A lone phenylalanine, set on a strand among aliphatic residues, was the only aromatic side chain in the site studied on this bacterial FHA domain-containing protein. The rest of the site comprised neighbouring strands and largely polar loops, and the binder was a nanobody of 125 residues. Every structure and effect described here was computed from a model of the interface, not measured.

Target sequence: MMELHILNKASGDTLGEFALGDSSELIIGRDESCDVRINARSISREHCVIEQVDGEMRIRDMDSRGGTYCDNERINEIRIEDGMEITVGPAVLRFLDSGL

Starting nanobody: QVQLQESGGGLVQAGGSLRLSCTTSGFDVQDYALSWFRQAPGEEREFVGAISSDDGRTYYADSVKGRFTISRDNAKNTFYLQMNSLKTEDTAVYYCAAALDNEWFGFPLLLDVYWGQGTQVTVSS

In silico complex, binder last:
Amino acid sequence: MMELHILNKASGDTLGEFALGDSSELIIGRDESCDVRINARSISREHCVIEQVDGEMRIRDMDSRGGTYCDNERINEIRIEDGMEITVGPAVLRFLDSGL
Amino acid sequence: QVQLQESGGGLVQAGGSLRLSCTTSGFDVQDYALSWFRQAPGEEREFVGAISSDDGRTYYADSVKGRFTISRDNAKNTFYLQMNSLKTEDTAVYYCAAALDNEWFGFPLLLDVYWGQGTQVTVSS
């Protein structure tokens, strides 16, 4: 099972952790309606989405102003893999496959 | 490293004005909820005011409302507390703080709050 850990980029502190199960999508953004809300100026109202597409977990940028980054490169959509880290504004999304 | 440092404290006569600065490093001030607290001797640390990370809306404790103003300068990674019409009751150590405001599935998480070291403000009659 893939786990999502959300870290404060500046400090490295863990803000939260949860398992990514069979959920069809998880929206990350500044808006109160987002599943994960990060209330920061550099985060778009709907910034990016984690979704299952054909049995594959992916993260997709939702035309964000500040971008969604992997290895310091702006991405549009990328397959989520164990140990991957994605940066959105002041947060880092860390993906860990627990094997459960 | 998240770091905050207050400056601008000192001695001021009642009715006077003073501006405190909080210089930050290691983060973008526009992404954080930024706040001021104060602590008088023998008392608990109390909220003074804050500026929201999303829309820049400001909030103040009733005891300072109308007298104190919070602002920020994103280019300098600094935010301020302008204190006017000071009273002897405002005497305290003033602390700046920063927190990343977040909420998951409708549940606010405990904010990691990062603090400065404090600056003394003394208001004499």

Residues are numbered sequentially along each chain, not by an antibody scheme. In the starting design, the nanobody's third binding loop, CDR3, paired its backbone with target Asp35, Arg37 and Asn39, and laid Trp104 and Phe105 against the target's phenylalanine, Phe18. CDR1 met the target loop from Ala40 to Ser42, while CDR2 lay beside target Arg30, Arg37 and Asn39.

## Mutant 1: Leu100

Changing leucine 100 to aspartate in CDR3 was predicted to weaken binding. The leucine had rested on target Pro90, whereas the mutant could not be placed with confidence. A charged group was probably ill suited to this nonpolar contact.

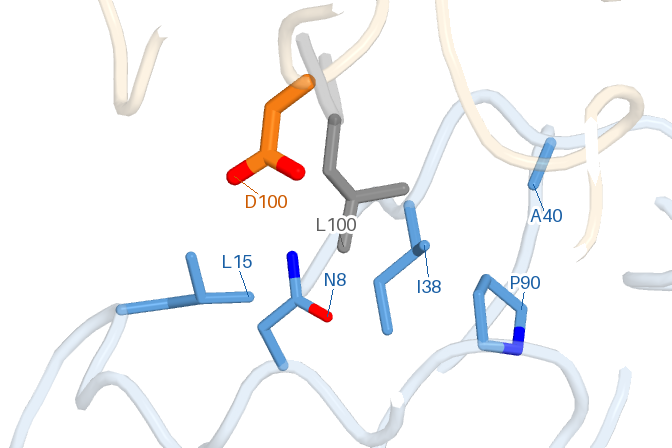
Leucine 100 (gray) to aspartate (orange), overlaid on the earlier pose, with target Asn8, Leu15 and Pro90 in blue. In every panel, a dashed line is a polar contact in that particular model; the text follows the consensus of the predictions, so the two can differ.

## Mutant 2: Asp31

Predicted affinity was lower with aspartate 31 to serine in CDR1. The aspartate had touched target Ala40 and Pro90 and hydrogen-bonded to Ser42 and the backbone of Arg41 and Ser42. No reliable pose emerged for serine, which may have been unable to reproduce the carboxylate's bonds.

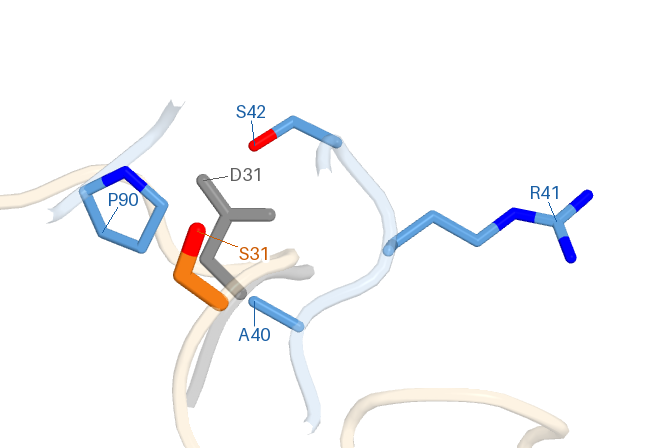
Aspartate 31 to serine, overlaid on the earlier pose, with target Ala40, Arg41, Ser42 and Pro90.

## Mutant 3: Phe105

With phenylalanine 105 to glycine in CDR3, the nanobody was predicted to bind worse. The phenylalanine had lain against target Phe18, Leu26 and Asp35, pairing its backbone with Asp35. The mutant's placement was uncertain, and glycine's flexibility may have loosened that pairing.

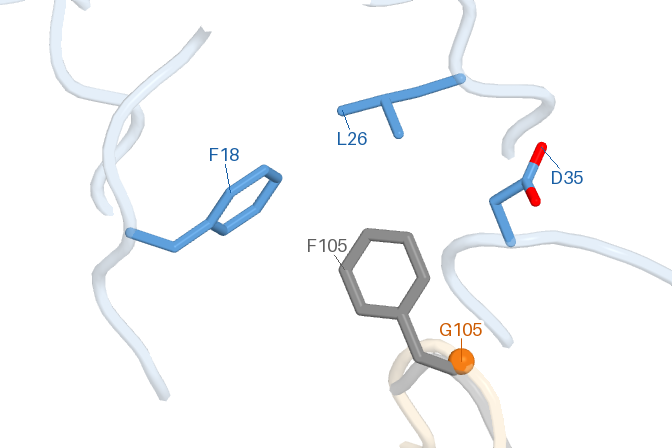
Phenylalanine 105 to glycine, with target Phe18, Leu26 and Asp35.

## Mutant 4: Asp101

The CDR3 replacement of aspartate 101 to arginine was predicted to weaken binding. Aspartate had held target Asn39 through both backbone and side-chain hydrogen bonds. Arginine gave no dependable pose, suggesting that a long, positive side chain fitted this close polar contact poorly.

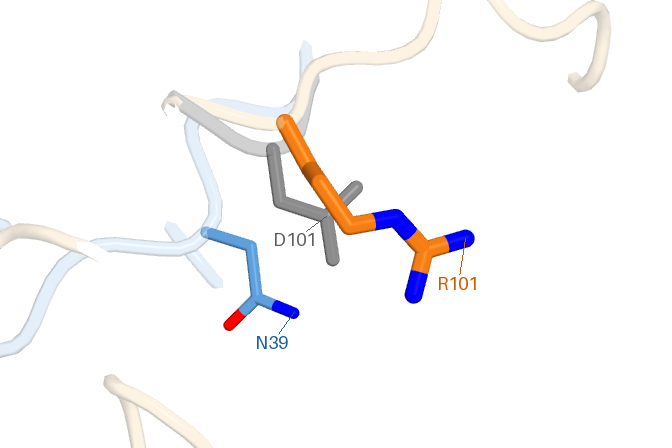
Aspartate 101 to arginine, beside target Asn39.

## Mutant 5: Asp31

The mutant carrying aspartate 31 to tyrosine was predicted to bind more weakly. Its position on the target remained unresolved. Like serine, tyrosine lacked the carboxylate that had bonded to target Arg41 and Ser42, a plausible common cause.

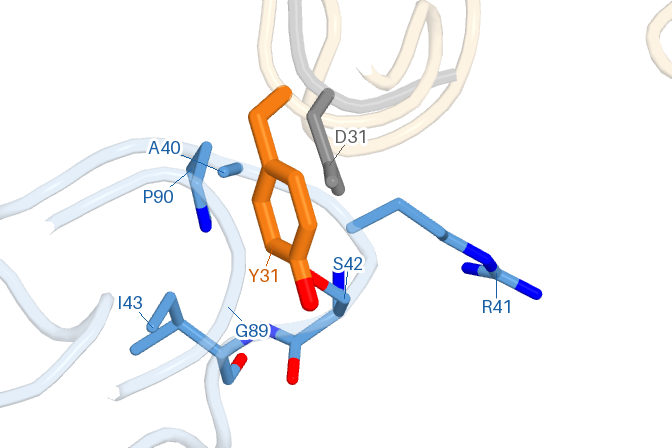
Aspartate 31 to tyrosine, overlaid on the earlier pose, with target Ala40 to Ile43 and Pro90.

## Mutant 6: Phe105

Changing phenylalanine 105 to lysine was predicted to strengthen binding, and this mutant displaced the start as the best design so far. Lysine gave up the ring's packing but kept the backbone bond to target Asp35. Nearby, binder Trp104 shifted from target Ile6 and Gly16 to Leu26, while binder Leu100 and Leu109 reached target Asn8 and Leu15, respectively.

Taken with the glycine result, this suggested that the position needed a well-ordered backbone more than an aromatic ring. A positive charge may also have suited the acidic Asp35, although no salt bridge appeared.

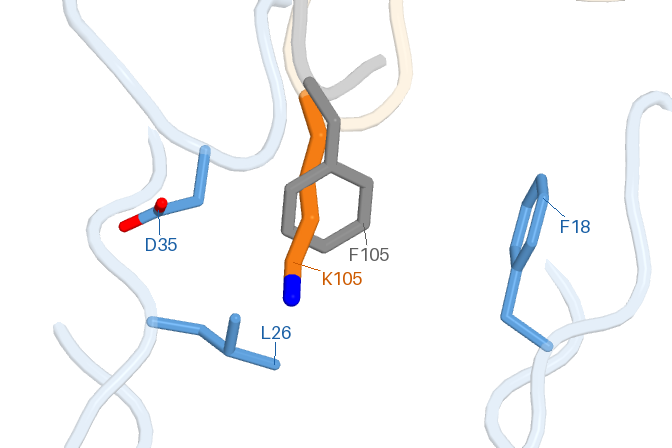
Phenylalanine 105 to lysine, with target Phe18, Leu26 and Asp35.

## Mutant 7: Ser53

In CDR2, serine 53 to tyrosine lowered predicted affinity relative to the best design so far. Serine had bonded to the backbone of target Asn39 and Arg41. Tyrosine instead covered target Arg30, Asn39 and Ala40 and hydrogen-bonded to Asn39, while binder Asp54 lost its contact with Asn39 and its salt bridge to target Arg37. The large ring may have crowded its neighbour.

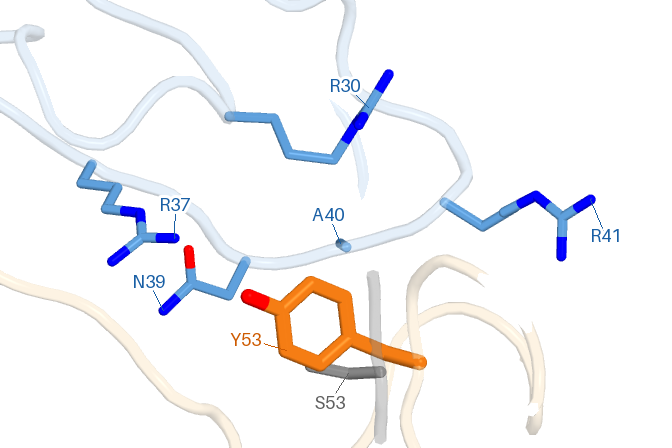
Serine 53 to tyrosine, with target Arg30, Arg37, Asn39 and Ala40.

## Mutant 8: Asn102

With asparagine 102 to isoleucine in CDR3, the nanobody was predicted to bind far more tightly, and the replacement was kept alongside Lys105. Asparagine had only grazed the target, whereas isoleucine settled against target Ile6 and Ile38. The gain probably came from covering these hydrophobic strand residues with a matching side chain, in place of an amide that is costly to remove from water.

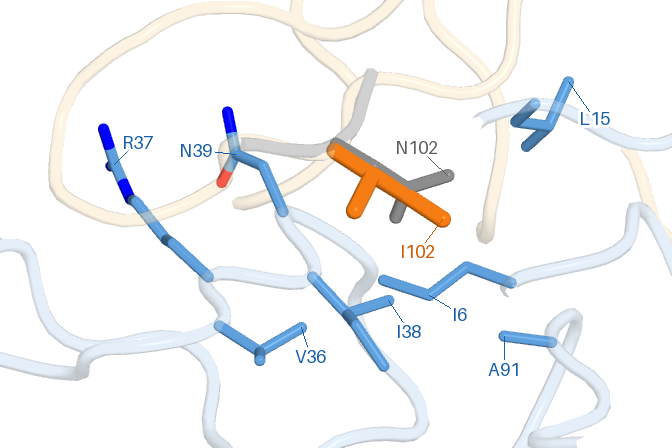
Asparagine 102 to isoleucine, with target Ile6, Leu15, Val36 and Ile38.

## Mutant 9: Leu100

Predicted affinity scarcely moved with leucine 100 to asparagine, which was not retained. Asparagine exchanged contacts with target Asn8 and Pro90 for one with Leu15, and binder Tyr32 took over at Pro90. Such gains may have offset the losses, including that between binder Ile102 and target Ile6. Unlike aspartate in the starting design, a neutral polar residue was tolerated.

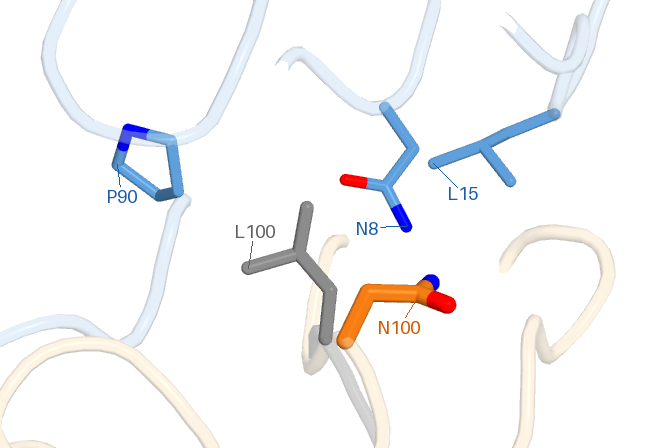
Leucine 100 to asparagine, with target Asn8, Leu15 and Pro90.

## Mutant 10: Asp54

Changing aspartate 54 to threonine in CDR2 left predicted binding about the same, so aspartate stayed. Threonine preserved contact with target Asn39 and added Arg30 and Ala40, but lost a backbone hydrogen bond to target Arg41. A negative charge seemed dispensable here.

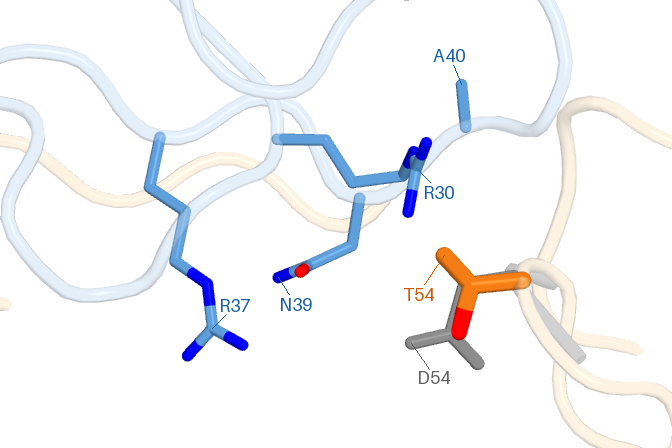
Aspartate 54 to threonine, with target Arg30, Arg37, Asn39 and Ala40.

## Mutant 11: Tyr114

The CDR3 mutant with tyrosine 114 to glutamine was predicted to bind about as well and was set aside. Tyrosine had hydrogen-bonded to target Asn8, Ser11 and Asp13, while glutamine hardly reached the latter two. A new bond from binder Asp112 to target Ser11 may have compensated.

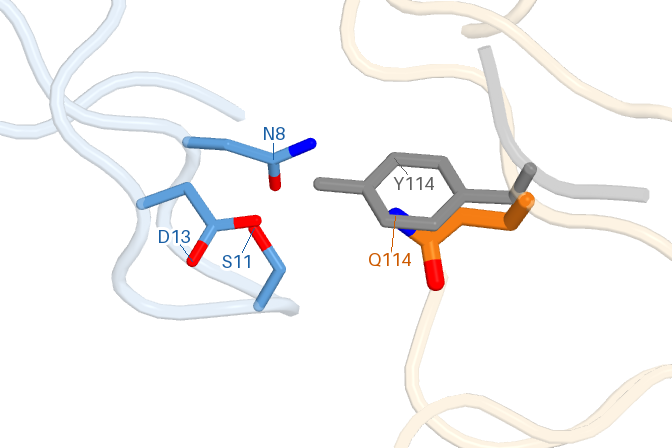
Tyrosine 114 to glutamine, with target Asn8, Ser11 and Asp13.

## Mutant 12: Leu100

Leucine 100 to valine was predicted to weaken binding. The shorter side chain still touched target Pro90 but no longer reached Asn8. Asparagine had lost that contact without penalty, so valine's branching next to the backbone, or its lack of a substitute contact with target Leu15, may have made the difference.

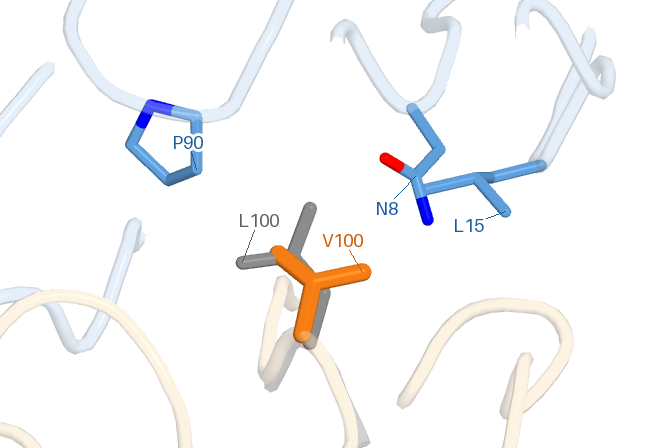
Leucine 100 to valine, with target Asn8, Leu15 and Pro90.

## Mutant 13: Ser53

Serine 53 to isoleucine had little effect on predicted affinity and was not carried forward. The hydrogen bond to the backbone of target Asn39 gave way to packing against Asn39, Ala40 and Arg41, apparently an even exchange.

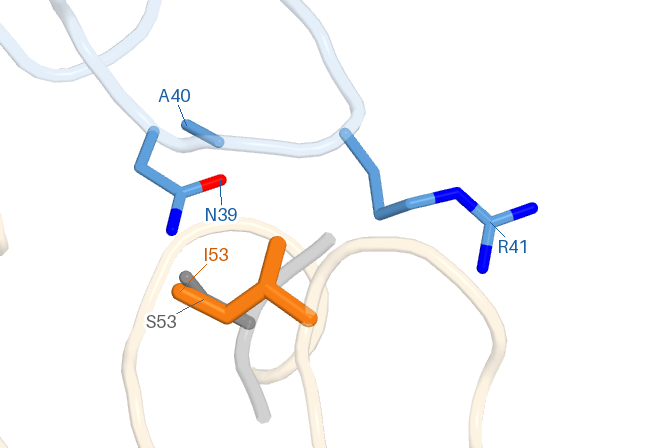
Serine 53 to isoleucine, with target Asn39, Ala40 and Arg41.

## Mutant 14: Ser53

With serine 53 to glutamate, predicted binding was essentially unchanged, and serine remained. Glutamate lay against target Asn39 and bonded to its side chain instead of its backbone. The position thus seemed to accept varied chemistry, with only the bulky tyrosine penalized.

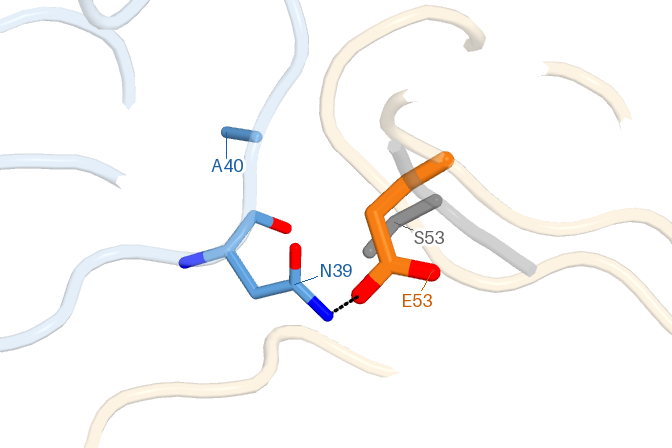
Serine 53 to glutamate, with target Asn39 and Ala40.

## Mutant 15: Asp31

The nanobody bearing aspartate 31 to tryptophan was predicted to bind worse. The indole spread over target Ala40, Ser42, Ile43, Gly89 and Pro90, but made none of aspartate's hydrogen bonds. Together with serine and tyrosine, it suggested that this loop favored a compact hydrogen-bond acceptor over broader contact.

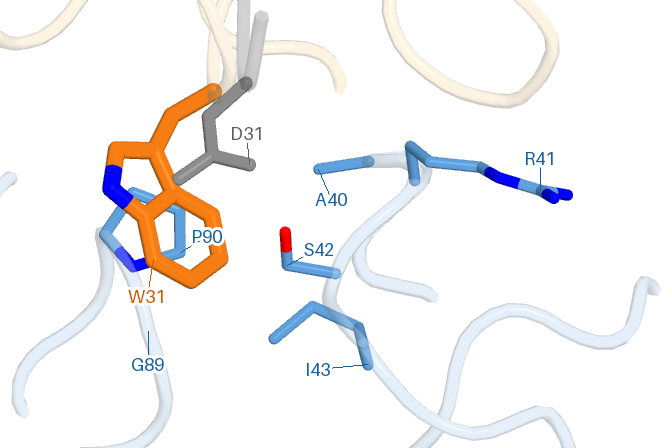
Aspartate 31 to tryptophan, with target Ala40 to Ile43, Gly89 and Pro90.

## Mutant 16: Trp104

Predicted affinity was higher with tryptophan 104 to arginine in CDR3, which joined Ile102 and Lys105 in the best design so far. Arginine lost contact with target Val36 but still lay against Phe18 and Leu26, as its long, partly nonpolar side chain allows.

Binder Lys105 now touched target Asp35 and bonded to the backbone of Ser33, and binder Ser53 regained its backbone bond to target Arg41, although binder Leu109 lost its packing. The benefit may have come from these new bonds, or from added positive charge near an acidic target loop.

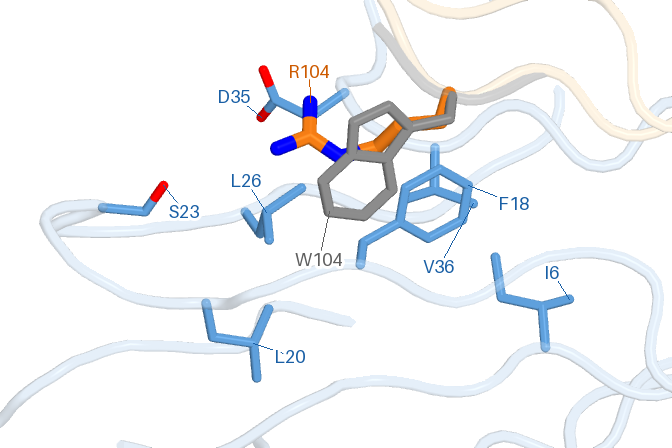
Tryptophan 104 to arginine, with target Phe18, Leu26, Asp35 and Val36.

## Mutant 17: Asp112

Changing aspartate 112 to tyrosine in CDR3 was predicted to weaken binding. Tyrosine removed a close approach of like charges with target Asp13 and rested on Asp13 and Leu15. However, the hydrogen bond to target Asn8 disappeared, and binder Leu110 left target Gly16 and Phe18. These losses probably outweighed any relief of repulsion.

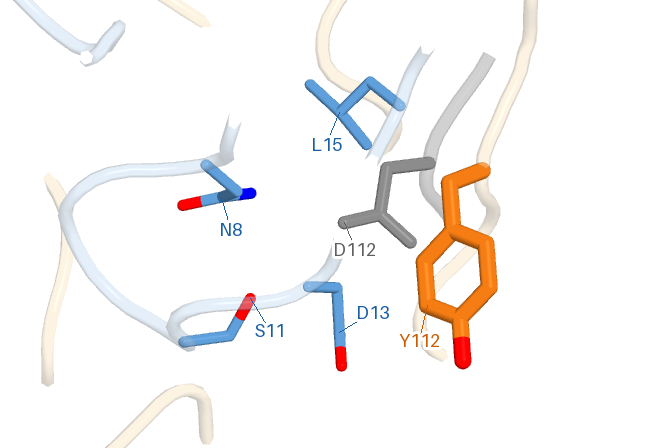
Aspartate 112 to tyrosine, with target Asn8, Ser11, Asp13 and Leu15.

## Mutant 18: Leu100

The mutant with leucine 100 to isoleucine was predicted to bind more weakly. Like valine, isoleucine kept target Pro90 and lost Asn8. Binder Lys105 also lost its packing against target Asp35, and binder Tyr114 its bond to target Asp13. Since isoleucine matches leucine in size, branching next to the backbone was the likelier problem.

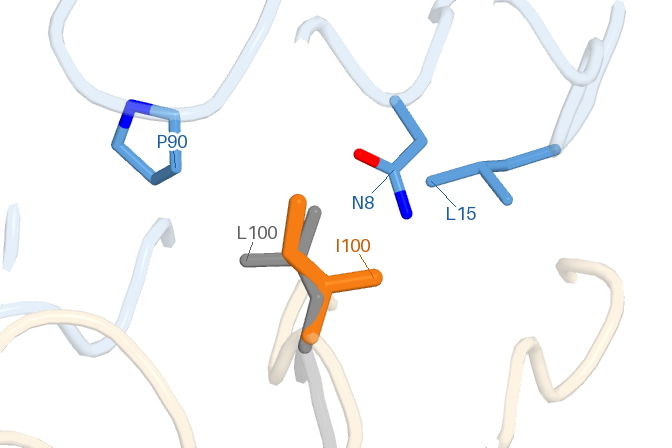
Leucine 100 to isoleucine, with target Asn8, Leu15 and Pro90.

## Mutant 19: Asp112

Aspartate 112 to glutamate made no appreciable difference to predicted affinity and was not adopted. Glutamate kept the bond to target Asn8 and added one to Ser11, but stayed close to the negative Asp13, which lost its bond from binder Tyr114. The contrast with tyrosine suggested that a partner for Asn8 was useful here.

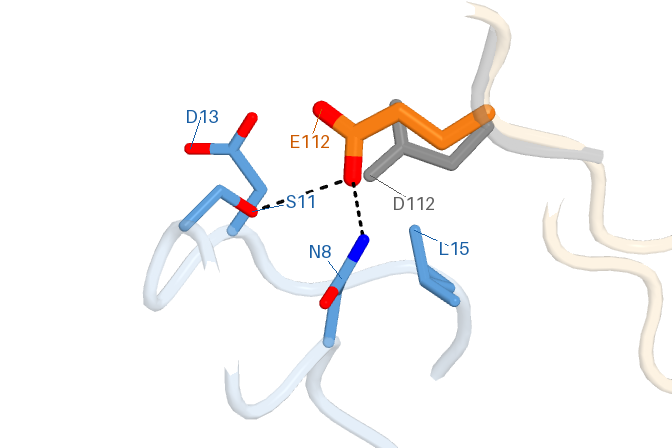
Aspartate 112 to glutamate, with target Asn8, Ser11, Asp13 and Leu15.

## The final design and the target's preferences

The best design overall was mutant 16, combining asparagine 102 to isoleucine, tryptophan 104 to arginine and phenylalanine 105 to lysine. It was predicted to bind far more tightly than the start, and its interface was modelled with confidence.

Final sequence: QVQLQESGGGLVQAGGSLRLSCTTSGFDVQDYALSWFRQAPGEEREFVGAISSDDGRTYYADSVKGRFTISRDNAKNTFYLQMNSLKTEDTAVYYCAAALDIERKGFPLLLDVYWGQGTQVTVSS

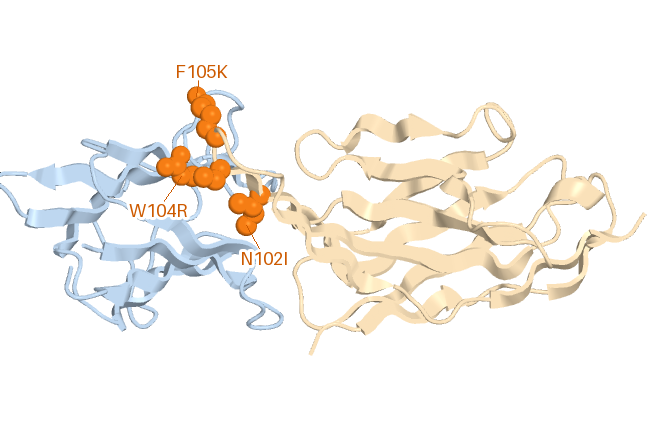
The final complex, with the target pale blue, the nanobody pale orange and side chains differing from the start as orange spheres.

The predictions favored a CDR3 whose backbone paired with target Asp35, Arg37 and Asn39, with a hydrophobic side chain at binder position 102 against target Ile6 and Ile38. Long, positive residues were preferred to the original aromatics at binder positions 104 and 105, despite the nearby target Phe18. Aspartate was favored at binder position 31, facing target Arg41 and Ser42, and at 101, facing target Asn39. Binder position 100 suited leucine or asparagine and 112 either acidic residue, while 53, 54 and 114 allowed some latitude.

In the binder, the predictions argued against serine or aromatics at 31, tyrosine at 53 or 112, aspartate or β-branched residues at 100, arginine at 101 and glycine at 105. Larger rings that added contact at the expense of existing hydrogen bonds were repeatedly predicted to weaken binding.